A surface that mixes acidic and basic side chains with exposed hydrophobic ones poses a chemical problem: a binder must cover the greasy parts while repaying every polar group it strips of water. Here that surface is formed by helices and loops of 6-carboxy-5,6,7,8-tetrahydropterin synthase from a Deltaproteobacteria bacterium, and the binder is an antibody Fv. All structures and outcomes below are computed predictions, unverified by experiment.

Target: MIWLTVRFSFEAAHERPEGPQRCRNLHGHGYKLFVTVGGDGGDPLEPDGVRRIVEAHVLRALHNRNLNEILPDVSLEGVTRWIWGRLRGKIPCLWEIRLFETPDVCIAYRGEGDGGNPTAGLTPPAPTIPSTPQG

Starting design: VH: EVQLQQSGPELVKPGASVKMSCKASGYTDDDLYIHWVKQKPGQGLEWIGFIDVPVGGAKYNEKFKGKATLTSDKSSSTAYMELSSLTSKDSAVYYCARTRRPLSEDSYWGQGTTLTVSS VL: DVLMTQTPLSLPVSLGDQASISCRSSQSLVRSGGDNNLEWYLQKPGQSPKLLIYKASNRESGVPDRFSGSGSGTDFTLKISRVEAEDLGVYYCFQGLRLRGTFGGGTKLEIK

Residues are numbered sequentially along each chain, without an antibody numbering scheme.

The first variant combines heavy-chain D31S with light-chain R31L. The aspartate forms a salt bridge with target R86, and the arginine lies against target E69. This form is predicted to perform better than the starting design, and both replacements are kept. The serine only grazes R86, while the leucine maintains contact with E69. Neither charge seems essential, perhaps because exposed charges gain little by trading water for a partner.

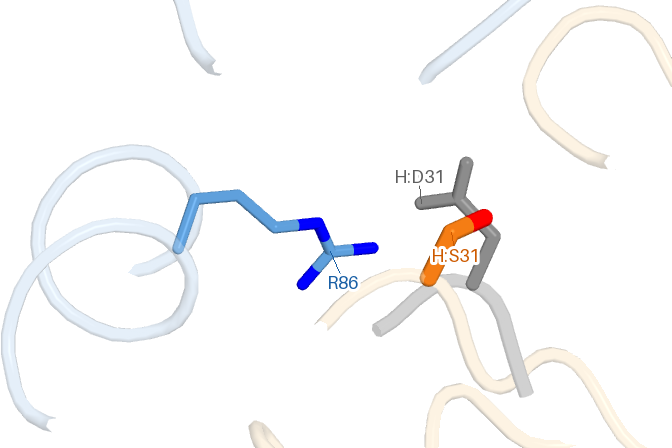
Heavy-chain D31S beside target R86, with the old side chain gray, the new one orange and the target blue. Dashes in these pictures mark polar contacts in a single prediction; the description keeps to bonds found in a majority of the models.

Next come heavy-chain S31K and Y33W. The serine brushes target R86, and the tyrosine hydrogen-bonds to target W82 and the backbone of I70. My guess is that the pair greatly weakens binding. No reliable pose emerges. Tryptophan lacks the tyrosine's hydroxyl, and lysine brings positive charge near R86, so either could be responsible.

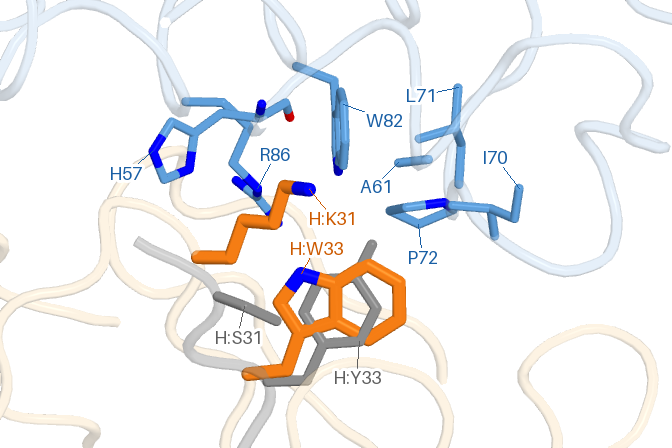
Heavy-chain Y33W and S31K, overlaid on the earlier pose with target I70, W82 and R86.

Heavy-chain P54I and P102G accompany light-chain R98N and L99G. P54 skims target G85 and R86, and P102 skims target R65, E69 and I70. R98 pairs with target E15, while L99 rests against the target stretch E69 to P72. Computationally, this variant binds far less favorably than the best design so far. Its placement is uncertain, plausibly because it gives up a salt bridge, a hydrophobic contact and two loop-stiffening prolines.

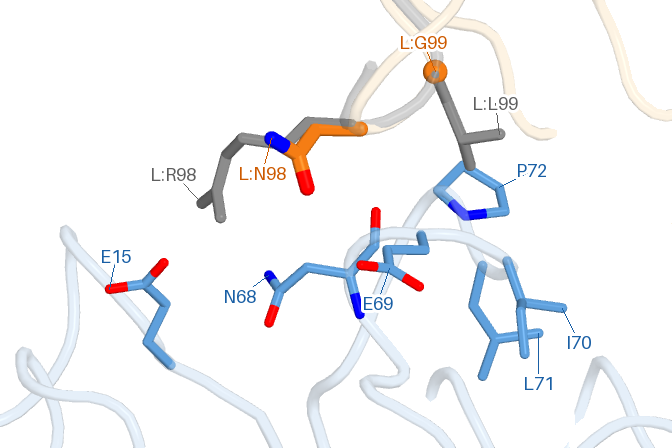
Light-chain L99G and R98N, overlaid on the earlier pose with target E15 and E69 to P72.

Another variant carries heavy-chain D30N, Y33K, V55I and G57L. Besides Y33 with its hydrogen bonds, these involve D30 against target R86 and K90, V55 against target R81, and G57 just reaching target P72. Its predicted binding is judged far worse, and the model cannot settle on a pose. Lysine is probably a poor substitute for an aromatic ring beside target W82, though the other replacements may contribute.

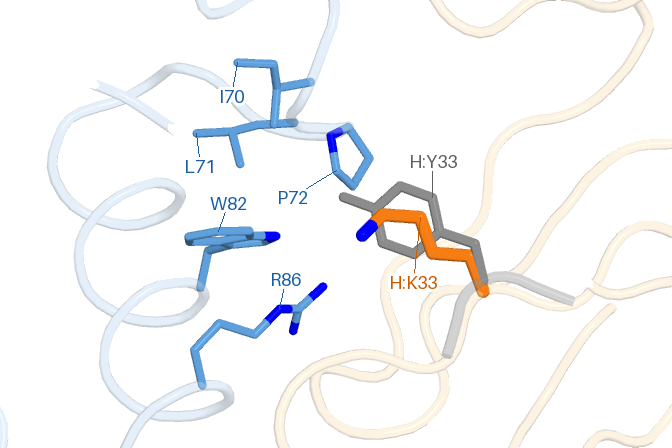
Heavy-chain Y33K, overlaid on the earlier pose with target I70, W82 and R86.

Heavy-chain Y33E, D52N and A58M are joined by light-chain R98Y. Y33 bonds to target I70 and W82, D52 and R98 form salt bridges with target R86 and E15 respectively, and A58 grazes target P72. This form is expected to perform much worse than the best design so far. It has no dependable placement, which may reflect neutralizing both bridges while removing the tyrosine.

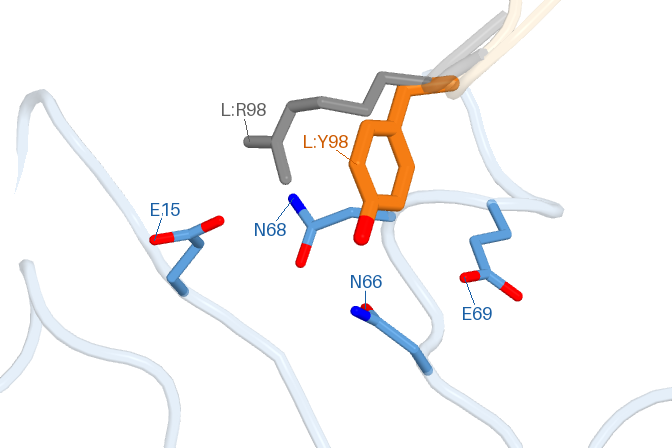
Light-chain R98Y, overlaid on the earlier pose with target E15, N68 and E69.

Heavy-chain V55F and light-chain L99I alter two nonpolar contacts, with target R81 and target E69 to P72 respectively. My guess is that together they sharply weaken binding. The pose becomes uncertain although both positions remain hydrophobic. Shape may matter: phenylalanine is much larger than valine, and isoleucine branches closer to the backbone than leucine.

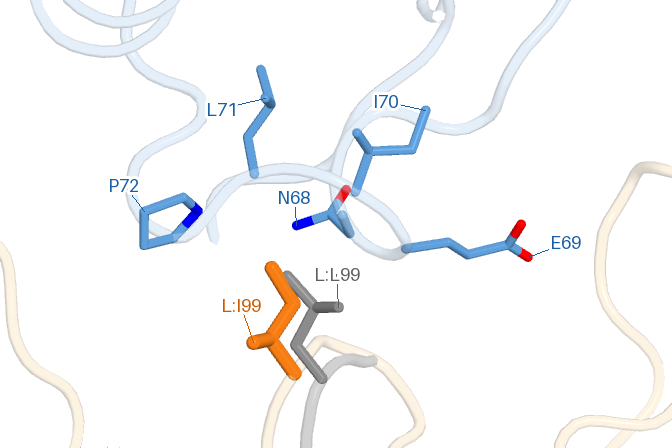
Light-chain L99I beside target N68 to P72.

Heavy-chain K59F and light-chain L99Y replace two residues that both touch target P72. In the computation, the variant binds far less favorably than the best design so far, without a clear pose. Aromatic rings often stack well on proline, but two arriving together may crowd this patch.

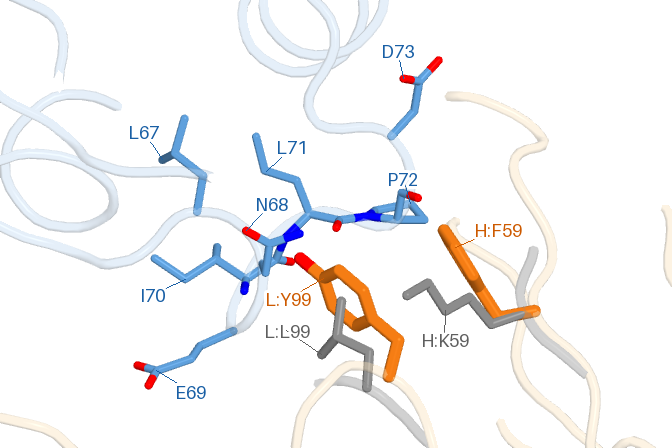
Light-chain L99Y and heavy-chain K59F, overlaid on the earlier pose with target E69 to D73.

Heavy-chain D30F and Y33A change the aspartate beside target R86 and K90 and the tyrosine bonded to target I70 and W82. Predicted binding is judged far worse, and no trustworthy complex results. Alanine cannot reach the tyrosine's partners, and phenylalanine offers the basic patch no countercharge.

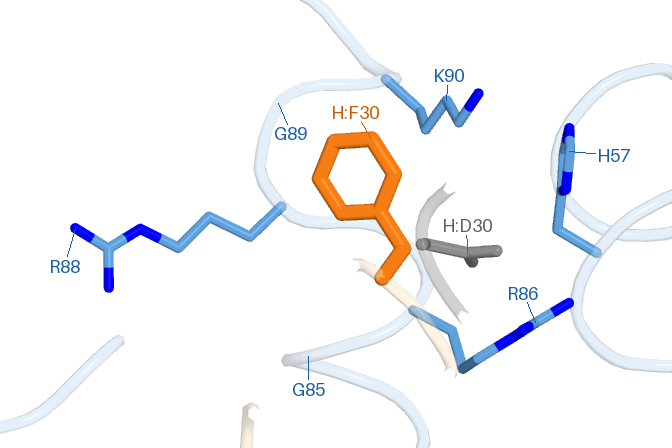
Heavy-chain D30F near target H57, R86 and K90.

Heavy-chain Y33E, K59N and L103M come with light-chain R98D. Y33 and R98 make their polar links, K59 meets target P72, and L103 nestles against target A61, I70 and W82. This form is predicted to perform far worse than the best design so far, with its position unresolved. Among several possible causes, aspartate would face target E15 with a like charge.

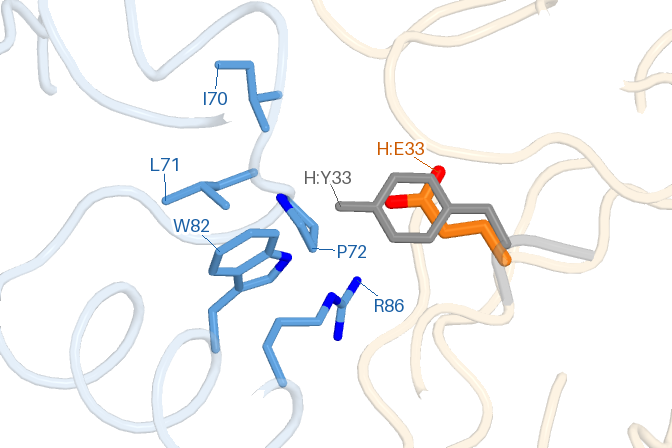
Heavy-chain Y33E, overlaid on the earlier pose with target I70, W82 and R86.

Heavy-chain V55I, K59F and P102Y are combined with light-chain R98Y. The first two originals contact target R81 and P72, the proline brushes target R65, E69 and I70, and the arginine pairs with target E15. I expect the combination to weaken binding greatly. The model offers no firm pose; losing the salt bridge and adding three rings are both plausible causes.

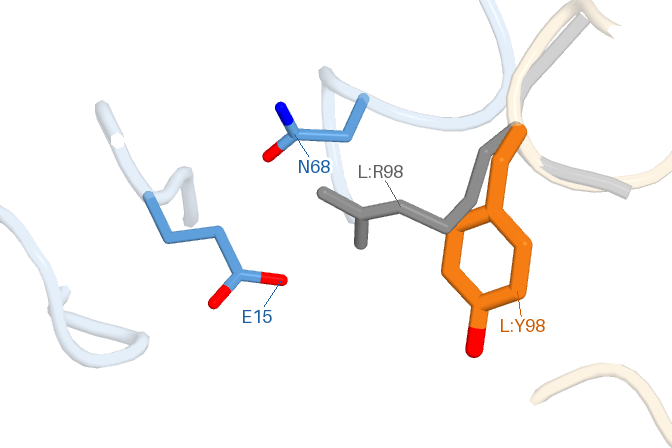
Light-chain R98Y, overlaid on the earlier pose with target E15 and N68.

The next variant has heavy-chain D30E, I34L and P102L, plus light-chain L99S. D30 adjoins target R86 and K90, I34 has no lasting contact, P102 lightly meets target R65, E69 and I70, and L99 covers target E69 to P72. Computed binding compares very unfavorably with the best design so far, and the placement is unreliable. Serine's inability to cover the leucine's hydrophobic patch is one likely contributor.

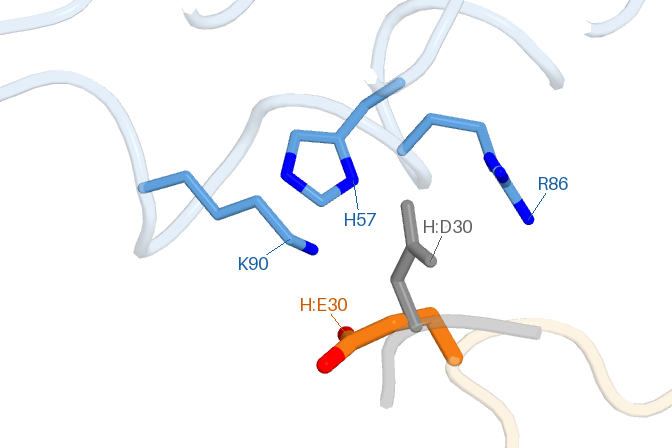
Heavy-chain D30E near target H57, R86 and K90.

Light-chain G33N and R98N replace a glycine without a persistent contact and the arginine paired with target E15. Modelled binding is judged far worse, with no convincing pose. The shorter, neutral asparagine cannot reproduce the salt bridge, although this pair alone cannot clear G33N of blame.

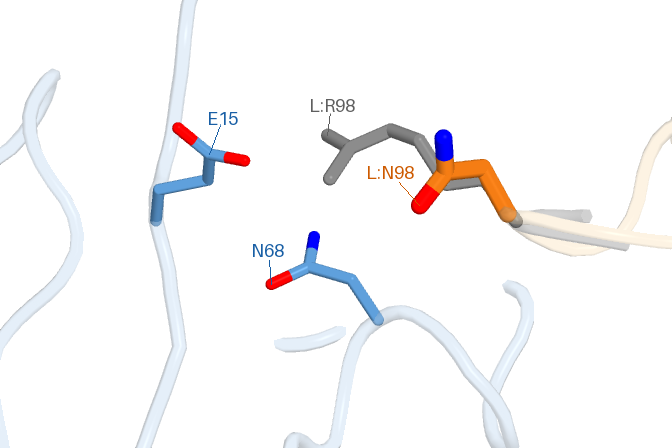
Light-chain R98N, overlaid on the earlier pose with target E15 and N68.

Heavy-chain Y33E and P54W replace the tyrosine bonded to target I70 and W82 and the proline skimming target G85 and R86. This form is predicted to perform worse than the best design so far. The glutamate finds no stable partner, while the tryptophan leans on target R88. Light-chain S32 gains a hydrogen bond to the target N66 backbone, light-chain L99 loses target E69, and heavy-chain K74 is no longer near the like charge of R88. The gains apparently cannot make up for the tyrosine.

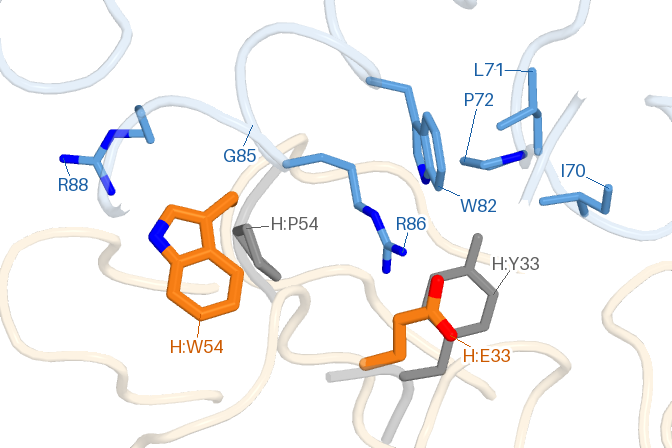
Heavy-chain Y33E and P54W with target I70, W82, G85, R86 and R88.

Heavy-chain S31K and Y33S revisit the serine near target R86 and the tyrosine bonded to target I70 and W82. My guess is that they greatly weaken binding. The pose is again undetermined. Serine retains a hydroxyl, but probably holds it too close to the backbone to reach those partners, and the lysine may be repelled by R86.

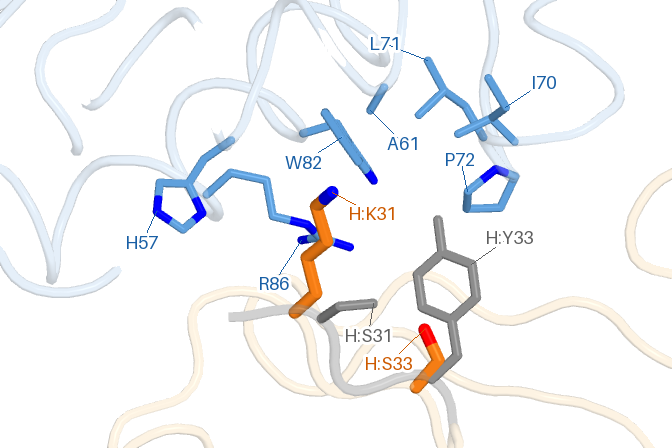
Heavy-chain S31K and Y33S, overlaid on the earlier pose with target I70, W82 and R86.

Heavy-chain G57A and light-chain G33N replace two glycines, the first grazing target P72 and the second lacking a regular contact. Computationally, this variant binds more favorably than the best design so far, and both replacements are carried forward. The alanine sits against P72 and the asparagine against target R65, while heavy-chain D30 trades its packing against target R86 for a backbone hydrogen bond. Small side chains seem to fill unused space here. Since G33N is tolerated, R98N becomes the likelier cause of their earlier joint loss.

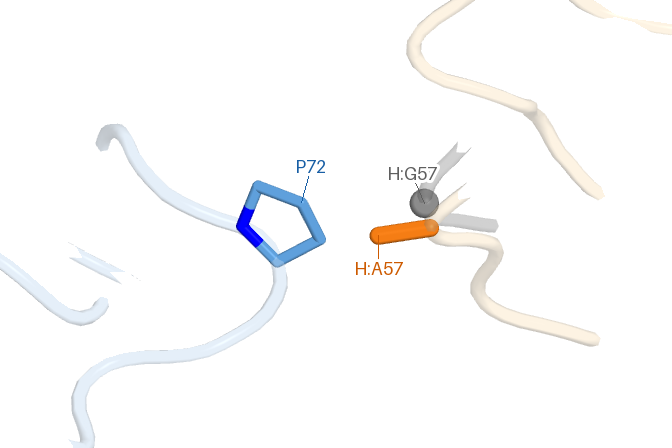
Heavy-chain G57A beside target P72.

Heavy-chain D30H, Y33K and D52E come with light-chain S32G. D30 now hydrogen-bonds to target H57 and R86 and touches K90, Y33 bonds to target I70 and W82, D52 pairs with R86, and S32 bonds to target N66 and E69. Predicted binding is judged far worse, and no pose is well supported. Disturbing so many polar links probably overwhelms the interface, even though D52E preserves its charge.

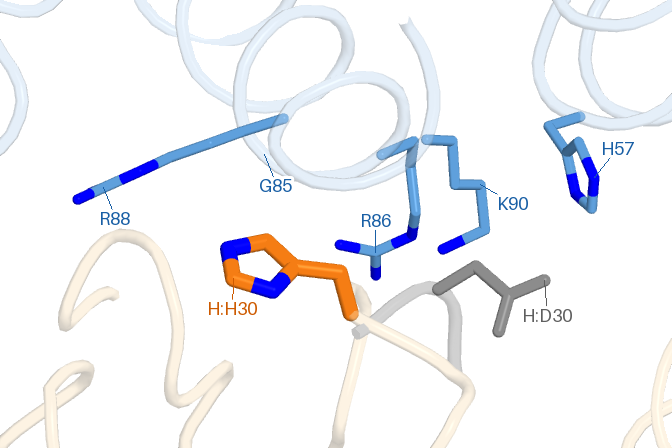
Heavy-chain D30H, overlaid on the earlier pose with target H57, R86 and K90.

Heavy-chain P54A, A58S, R101P and S107I replace a proline resting on target G85 and three residues without consistent contacts. This form is predicted to perform better than the best design so far, and all four are kept. A54 lightly touches target G85 and R86, S58 target P72, and P101 target I70 and W82; I107 makes no lasting contact. On the heavy chain, S31 gains contact with R86 and a hydrogen bond to target K90, and P102 takes over target A61 from L103. L103 also loses W82, and D30 its backbone bond to R86. The new side chains' faint contacts explain little, so the benefit may come from reshaped loops.

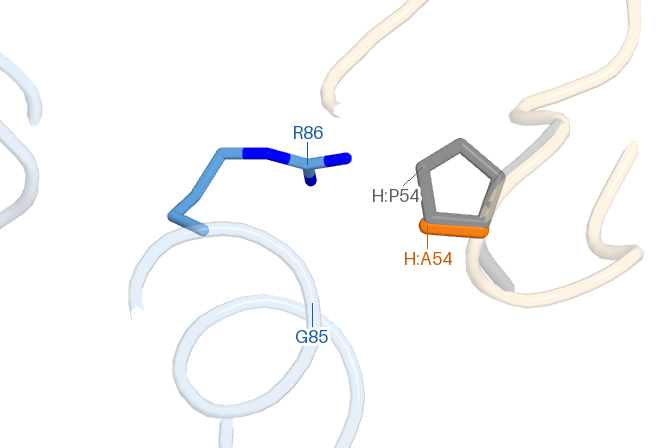
Heavy-chain P54A beside target G85 and R86.

That variant is the best overall, predicted to bind far better than the start, though its modelled interface is only moderately certain.

Final design: VH: EVQLQQSGPELVKPGASVKMSCKASGYTDDSLYIHWVKQKPGQGLEWIGFIDVAVGASKYNEKFKGKATLTSDKSSSTAYMELSSLTSKDSAVYYCARTRPPLSEDIYWGQGTTLTVSS VL: DVLMTQTPLSLPVSLGDQASISCRSSQSLVLSNGDNNLEWYLQKPGQSPKLLIYKASNRESGVPDRFSGSGSGTDFTLKISRVEAEDLGVYYCFQGLRLRGTFGGGTKLEIK

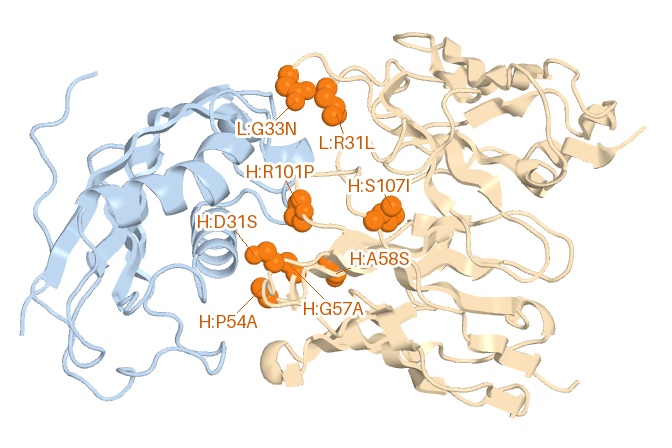
The final complex, with the target pale blue, the binder pale orange and side chains that differ from the start as orange spheres.

The predictions favor a binder that keeps tyrosine at heavy-chain 33 for target I70 and W82, arginine at light-chain 98 for target E15, and leucine at light-chain 99 for target E69 to P72. Every variant replacing one of these loses ground, although none changes it alone.

Around them, the modelled interface meets target R86 and K90 with heavy-chain D52, S31 and D29, and target R65, N66 and E69 with the neutral light-chain L31, S32 and N33. Heavy-chain F50, A57 and K59 surround target P72, V55 covers target R81, and P102 covers target A61. The predictions favor mostly small, uncharged replacements at these edges. They argue against bulky additions near P72, lysine beside R86, and removing the salt bridges at heavy-chain 52 and light-chain 98.